# Mutating a minibinder against an SRPBCC family protein

The target is an SRPBCC family protein: MRDKKQVFQLPINKGRMGKQNMITLKDSVVINRPPEVVFSWFAHFEENCKAWHKDHVLARWVKGRNFEKGSVLYAEEYLGGKLEKLSFEITNCVPNELIEYKVLFPESIICSKGSFSIKPADGGSVFTATLSFRFGRVLSKLAGKRVEAIRVHMREEGENLKVLLEK

The starting design is an 83-residue minibinder: GEEEERQERIEEKRAVIKYDKKELKALKKAYKETKAKYDAAVAAGADPDDIDKLYRVLDIYQFMIDGLKILIVEEKAELAALQ

A model of the two together, with the target as the first chain:
């Protein structure tokens, strides 16, 4: 497989154009459990992922064993009725606070990175998910339904996690 | 003044169009190269997972190509309206 990153490796744009072509979807939910309980749920992610959302098909670590930096997770899930096959590399992990990841080739062409963050709030937590895309100006014009389906999926993930953890 | 601000907007729009045209050209080239690899892999009976990966790349490139074409048309119309 040749290096597909070079097709999209444009010179770093020192101006505003490169930054303006990014779009980030963000969703937050309040979970009435402390941050360490929320974070510990991810420790058994391969077993837990299907309970997280009805559209999740599988998740498995193909490198590493958990959300530590350098681990690679392979996942399959339906988004807007279409089966997506995704690989994620963990780029940062601060226990009980933050998981950051990048999306791997080929989906990295359009979807670059994401995060899960957990902040303490009144004896519970605010769980926030983000997902960032290249080509935001194109996505805004052509992919309204697909972008909305992803936003709904992220909302449902947060709401389902809240339900699971507050039992 | 107003004329200086208008000329700045014209210059910015030209730069955005130039950037988008370069991206479109790069995407079209990448699509063509990837299509050749996809066709060869299918003809050779390659690993189905490798063929699927190439298909997904082509699908993504086609989506971006289509979107940039539409976006550039709109940007050119916006530029014309400033002039």
């Amino acid at each position: 497989m040749r290096d597909k990153k070079q097709v999209f490796q444009l010179p770093i744009n020192k101006g505003r154009m490169g930054k303006q072509n990014m779009i980030t979807l963000k969703d937050s939910v309040v979970i009435n459990r402390p941050p360490e309980v929320v974070f510990s749920w991810f420790a058994h992610f391969e077993e837990n992922c299907k309970a997280w959302h009805k559209d999740h098909v599988l998740a498995r670590w193909v490198k590493g064993r958990n959300f530590e930096k350098g681990s690679v997770l392979y996942a399959e899930e339906y988004l807007g009725g279409k089966l997506e096959k995704l690989s994620f590399e963990i780029t940062n992990c601060v226990p009980n606070e933050l998981i950051e990841y990048k999306v791997l080739f080929p989906e990295s062409i359009i979807c670059s990175k994401g995060s899960f963050s957990i902040k303490p709030a009144d004896g519970g937590s605010v769980f926030t998910a983000t997902l960032s895309f290249r080509f935001g100006r194109v996505l805004s014009k052509l992919a309204g339904k697909r972008v909305e389906a992803i936003r709904v999926h992220m909302r449902e993930e947060g709401e389902n996690l809240k339900v699971l953890l507050e039992k | 003044g107003e004329e200086e601000e208008r000329q700045e907007r014209i210059e910015e729009k030209r730069a955005v169009i130039k950037y988008d045209k370069k991206e479109l050209k790069a995407l079209k080239k990448a699509y063509k190269e990837t299509k050749a690899k996809y066709d060869a892999a299918v003809a050779a009976g390659a690993d189905p997972d490798d063929i699927d990966k190439l298909y997904r790349v082509l699908d993504i490139y086609q989506f971006m190509i289509d979107g940039l074409k539409i976006l550039i048309v709109e940007e050119k119309a916006e530029l014309a309206a400033l002039q």

All structures and outcomes here come from computed models assessed at the binding interface, and none is measured.

1. What happens when the binder takes Asp50Ala and Glu75Arg, both in helix 2? Asp50 has no consistent contact with the target, while Glu75 forms a salt bridge with the target's Arg137. Predicted binding is about the same, so the starting design remains the baseline, the best design so far. Neither new residue holds a contact. Since the charge at position 75 can be reversed, that salt bridge probably contributes little.

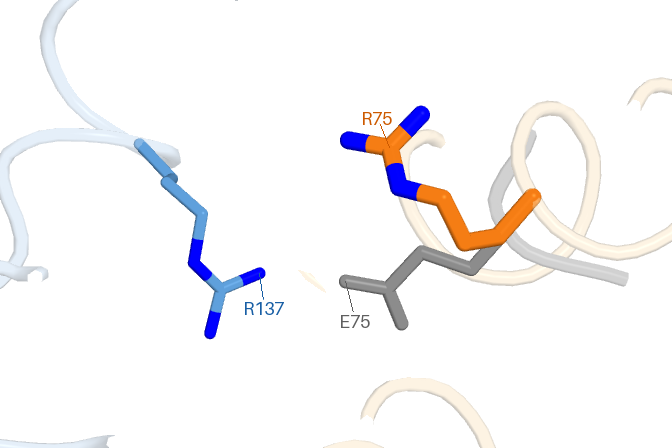
Glu75Arg near the target's Arg137, with the old side chain in gray, the new one in orange and target residues in blue. The close-ups each come from a single predicted structure, whose polar contacts are dashed; the text goes by what most predictions agree on, which may be fewer bonds.

2. How does helix 2 respond to Arg56Asp and Val57Asp? Arg56 rests against the target's Pro106 and pairs with its Glu107, and Val57 lies against its Phe105 and Pro106. The variant is far less likely to bind, by the model, and is dropped. It cannot be placed reliably on the target. Plausibly, one aspartate repels Glu107 while the other brings charge to a nonpolar patch, though their effects cannot be separated.

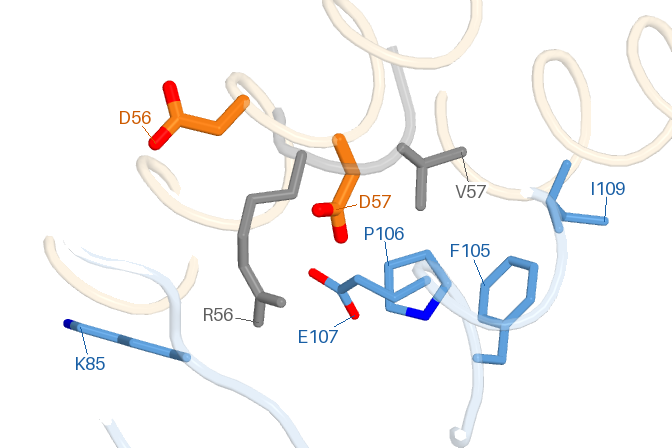
Arg56Asp and Val57Asp with the target's Lys85, Phe105, Pro106, Glu107 and Ile109.

3. What about Arg56Tyr with Gly67Ser? These helix 2 mutations replace the arginine facing the target's Pro106 and Glu107, and a glycine that grazes its Val138 and Leu142. The score puts the variant level with the baseline, which stays. Tyr56 still covers Pro106 and hydrogen bonds to Glu107, while Ser67 touches as lightly as glycine did. The binder shifts, trading some other contacts. A neutral hydrogen bond donor may be able to stand in for arginine here.

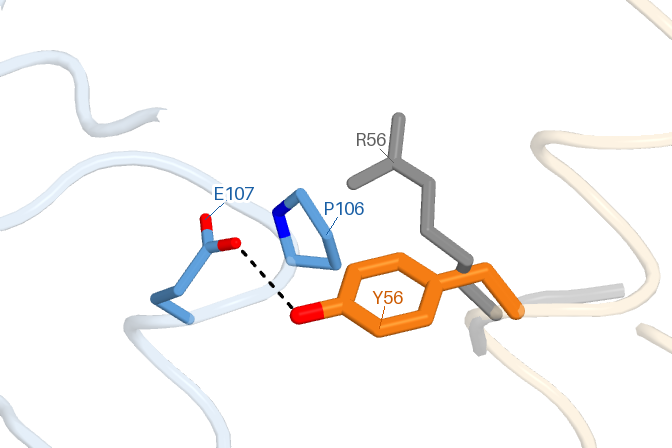
Arg56Tyr beside the target's Pro106 and Glu107, with the old binder laid onto the new pose.

4. Do Glu33Asp in helix 1 and Asp52Phe in helix 2 change anything? Glu33 has no regular partner, whereas Asp52 makes a salt bridge with the target's Lys85. The pair is predicted to impair binding and is discarded. Neither replacement engages the target. The binder's Lys53 and Arg56 also lose their packing against the target's Pro106, although its Leu27 reaches the target's Phe135. The lost bridge and looser packing nearby may account for the decline.

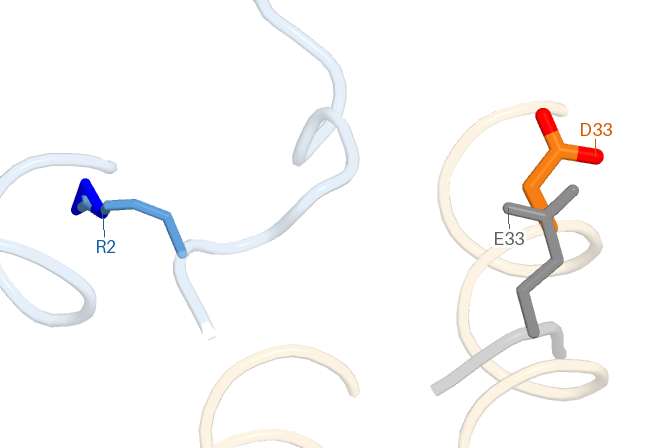
Glu33Asp, shown with the target's Arg2.

5. What comes of Leu68Lys and Glu75Asp in helix 2? Leu68 sits against the target's Val138, and Glu75 pairs with its Arg137. By the model, binding is about as likely as before, and neither mutation is kept. Lys68 contacts both Phe135 and Val138 on the target, and Asp75 preserves the salt bridge. The hydrocarbon stem of lysine can apparently do much of leucine's job.

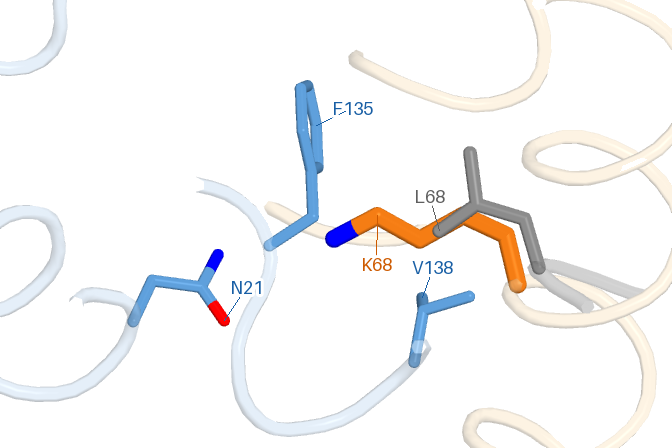
Leu68Lys among the target's Asn21, Phe135 and Val138.

6. How do Lys13Leu in helix 1 and Glu75Tyr in helix 2 fare? Lys13 makes no lasting contact, and Glu75 is again the partner of the target's Arg137. This variant is predicted to bind better and becomes the baseline. Tyr75 hydrogen bonds to Arg137, and the binder's Phe63 gains contact with the target's Val138, while Leu13 finds no partner. Tyrosine may help by offering a broad ring along with a polar link, but this step isolates neither mutation.

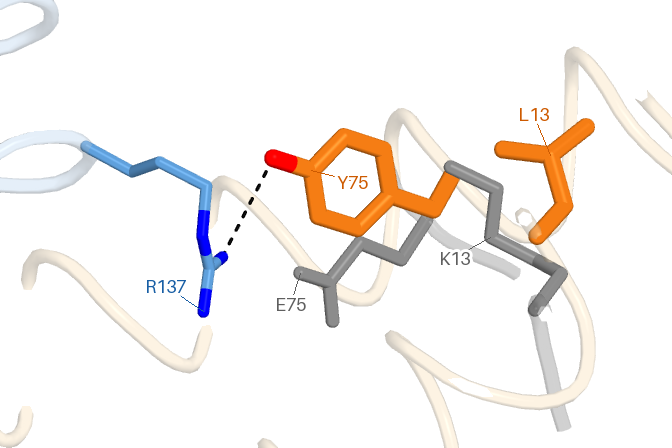
Glu75Tyr and Lys13Leu, shown with the target's Arg137.

7. What is the effect of Asp59Asn and Leu71Phe in helix 2? Asp59 now only brushes the target's Lys82, while Leu71 nestles among its Arg137, Val138 and Lys141. The result is inferior by the score and is set aside. Asn59 has no stable contact, and Phe71 keeps leucine's neighbors, but the binder's Leu68 loses touch with Val138. The bulkier ring may disturb adjacent packing, although the lost charge at position 59 could also matter.

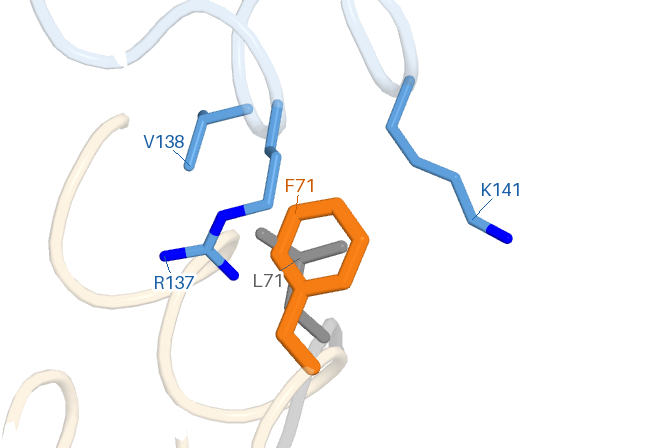
Leu71Phe against the target's Arg137, Val138 and Lys141.

8. What if two charges on helix 2 become nonpolar, through Arg56Leu and Glu74Phe? Arg56 contacts the target's Pro106 and bridges to its Glu107, and Glu74 bridges to its Lys141. Predicted binding is far worse, so the baseline stands. The model finds no dependable arrangement for the complex. Neither new side chain can form a salt bridge or hydrogen bond, which probably leaves target charges unpartnered at both ends of the site.

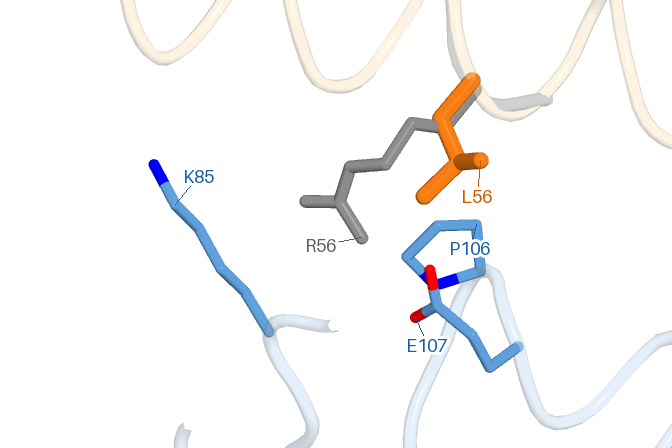
Arg56Leu near the target's Lys85, Pro106 and Glu107, with the variant laid onto the earlier design's pose.

9. Where do Glu12Leu in helix 1 and Met64Leu in helix 2 lead? Glu12 has no persistent contact, while Met64 lies against the target's Ile109, Ile110 and Phe135. The variant is far superior by the score, and both mutations carry forward. Leu64 packs against the target's Ile110, Phe135 and Val138, and Leu12 has no partner in this model. Leucine is branched and less flexible than methionine, so it may fit this hydrophobic patch better, though the gain belongs to the pair.

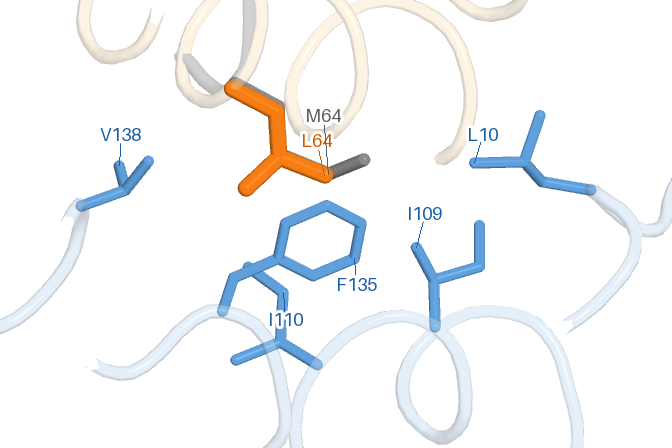
Met64Leu with the target's Leu10, Ile109, Ile110, Phe135 and Val138.

10. Do Ala30Tyr in helix 1 and Asp50Pro in helix 2 matter? Neither original residue touches the target consistently. The design is predicted to bind about as well as the baseline, which is retained. The new residues also stay clear of the target, which likely explains why such large chemical changes have so little effect.

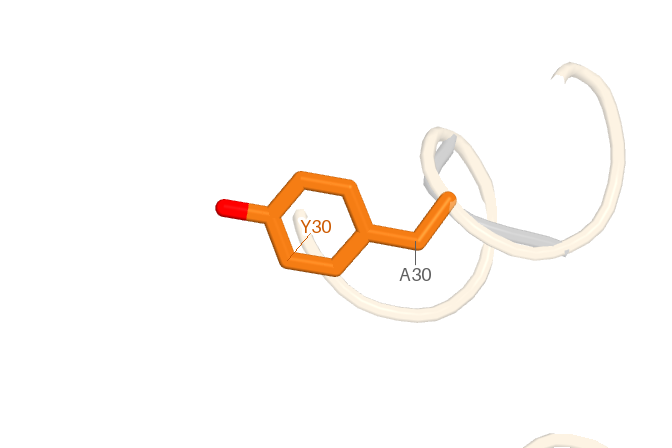
Ala30Tyr, with the old binder laid onto the new pose and no target residue close enough to draw.

11. How does helix 1 take Tyr19Glu and Leu27Val? Tyr19 lies against the target's Asn13 and Met17 and hydrogen bonds to its Gly18 backbone, while Leu27 touches its Leu10. The score shows no real change, and the baseline holds. Glu19 only skims Met17 and Gly18, and Val27 loses contact. However, the binder's Arg9, Leu12 and Val16 now meet the target's Ile12, perhaps offsetting those losses.

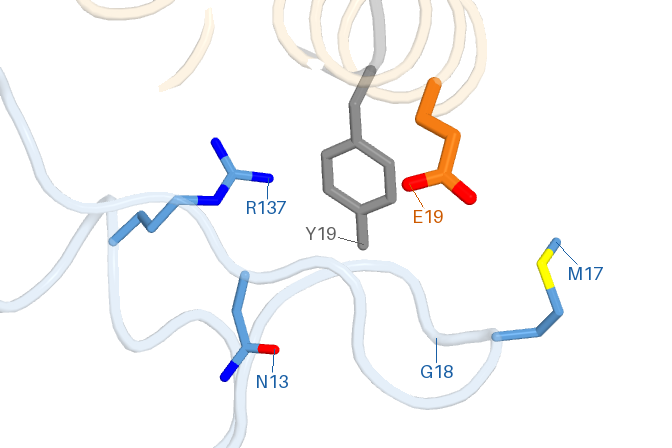
Tyr19Glu beside the target's Asn13, Met17, Gly18 and Arg137.

12. What follows from Ala15Phe in helix 1 and Leu64Arg in helix 2? Ala15 just reaches the target's Met17, and Leu64 sits on its Ile110, Phe135 and Val138. The mutations are predicted to impair binding severely and are rejected. No trustworthy placement emerges, so the new contacts are unknown. Burying arginine's charge in a hydrophobic patch is the likeliest problem, though the larger residue at position 15 may contribute.

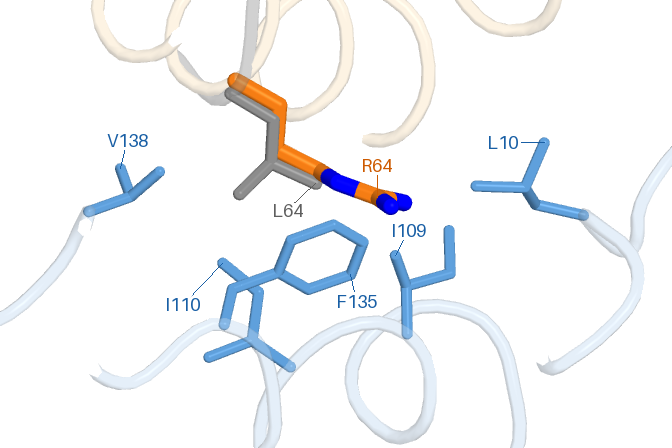
Leu64Arg near the target's Ile109, Ile110, Phe135 and Val138, with the variant laid onto the earlier design's pose.

13. What do Asp20Tyr in helix 1 and Leu71Glu in helix 2 do? Asp20 forms a salt bridge with the target's Arg137, and Leu71 contacts its Arg137, Val138 and Lys141. By the model, this variant is far less likely to bind, and it goes no further. The binder shifts, with Tyr20 hydrogen bonding to the target's Asn21 and Glu71 bridging to Arg137 and Lys141. Binder positions 68 and 71 both lose Val138. New salt bridges seem unable to repay the loss of that packing and of the Asp20 bridge.

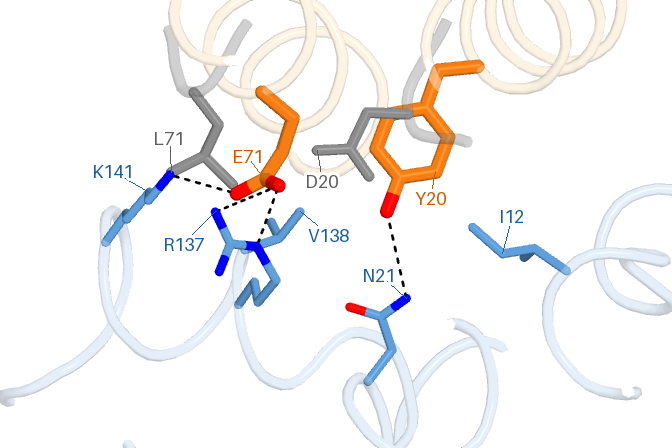
Leu71Glu and Asp20Tyr with the target's Ile12, Asn21, Arg137, Val138 and Lys141.

14. How do Leu54Ile and Val57Gly play out in helix 2? Leu54 has no regular contact, while Val57 rests on the target's Phe105 and Pro106. Together they are predicted to improve binding, giving a new baseline. Ile54 grazes Phe105, and Gly57 only lightly meets the target's Phe105, Pro106 and Ile109. Elsewhere, the binder's Leu12, Leu27 and Ile70 gain the target's Ile12, Phe135 and Leu142, respectively, while some other contacts lapse. Removing bulk may let the binder settle differently, but the local contacts do not explain the gain.

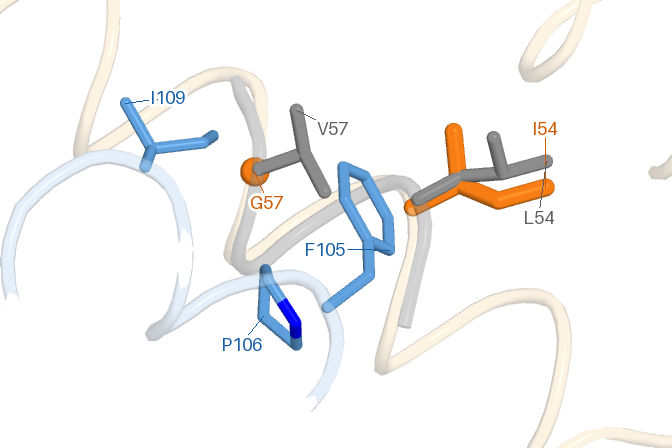
Val57Gly and Leu54Ile near the target's Phe105, Pro106 and Ile109, with the old binder laid onto the new pose.

15. How do Tyr19Glu and Leu27Val behave on this baseline? In helix 1, Tyr19 now covers the target's Met17 and Gly18, keeping its backbone hydrogen bond, and Leu27 touches the target's Phe135. Predicted binding is again essentially unchanged, and the pair is not adopted. Glu19 retains Met17, Val27 retains Phe135, and the binder's Glu8 gains a salt bridge with the target's Lys14. The hydrogen bond to Gly18 appears dispensable.

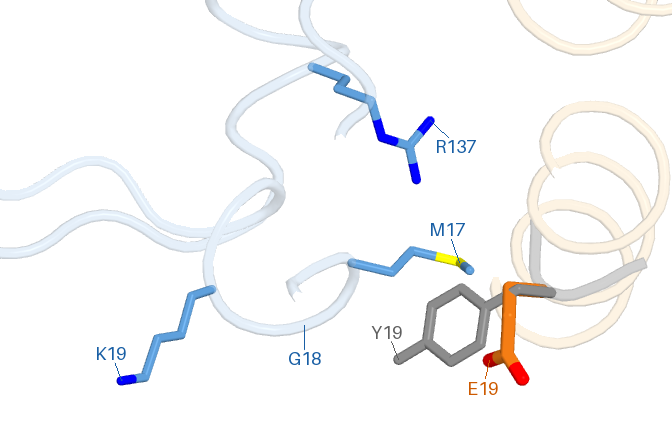
Tyr19Glu with the target's Met17, Gly18, Lys19 and Arg137.

16. What happens with Tyr19Gln in helix 1 and Lys53Ile in helix 2? Tyr19 contacts the target's Met17 and Gly18, and Lys53 leans on its Pro106. The variant roughly ties by the score, leaving the baseline in place. Gln19 holds no contact, while Ile53 lies against the target's Phe105. This again suggests that the tyrosine is replaceable, and that position 53 need not be charged.

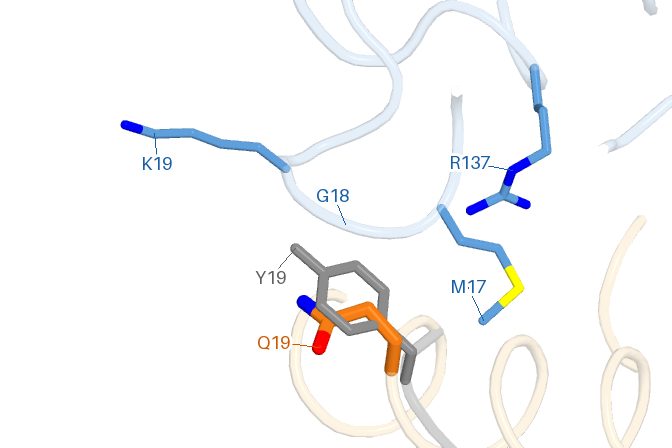
Tyr19Gln with the target's Met17, Gly18, Lys19 and Arg137.

The best design overall comes from step 14 and is predicted to bind far better than the start. It carries Glu12Leu, Lys13Leu, Leu54Ile, Val57Gly, Met64Leu and Glu75Tyr.

Its sequence is: GEEEERQERIELLRAVIKYDKKELKALKKAYKETKAKYDAAVAAGADPDDIDKIYRGLDIYQFLIDGLKILIVEYKAELAALQ

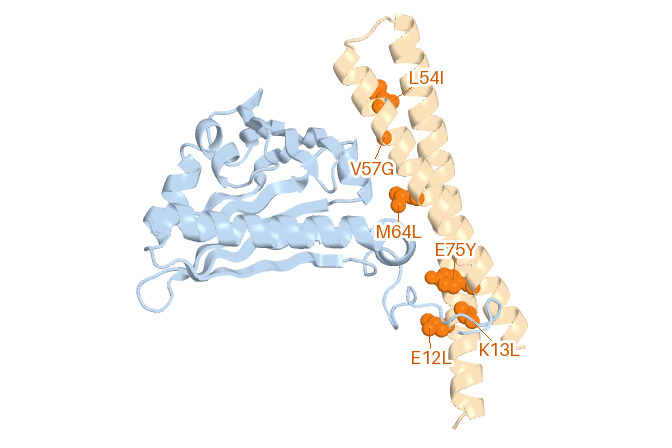
The final complex, with the target in pale blue, the binder in pale orange and side chains that differ from the start as orange spheres.

The predictions favor a binder whose helix 2 lays a hydrophobic face across the target's Ile109, Ile110, Phe135, Val138 and Leu142. The binder's Ile60, Tyr61, Phe63, Leu64, Leu68, Ile70 and Leu71 form that face, and the best designs have leucine at both 64 and 71. Glycine at 57, paired with isoleucine at 54, suits the surface around the target's Phe105 and Pro106. On helix 1, Leu12 and Val16 add nonpolar contact with the target's Ile12.

Around this core, the models favor polar partners for the target's charges. Binder position 56 takes arginine or tyrosine opposite Glu107, and the acidic Asp20 and Glu74 meet the target's Arg137 and Lys141. The binder's Tyr75 both hydrogen bonds to Arg137 and packs against the target's Ile12. Binder positions 19, 27, 30 and 50 appear tolerant, and 68 accepts lysine.

The predictions argue against aspartates at 56 and 57, arginine at 64, glutamate or phenylalanine at 71, and nonpolar residues at both 56 and 74. Phenylalanine at 52 also appears in a poorer variant. Because every mutation comes paired with another, these preferences for individual positions remain inferences.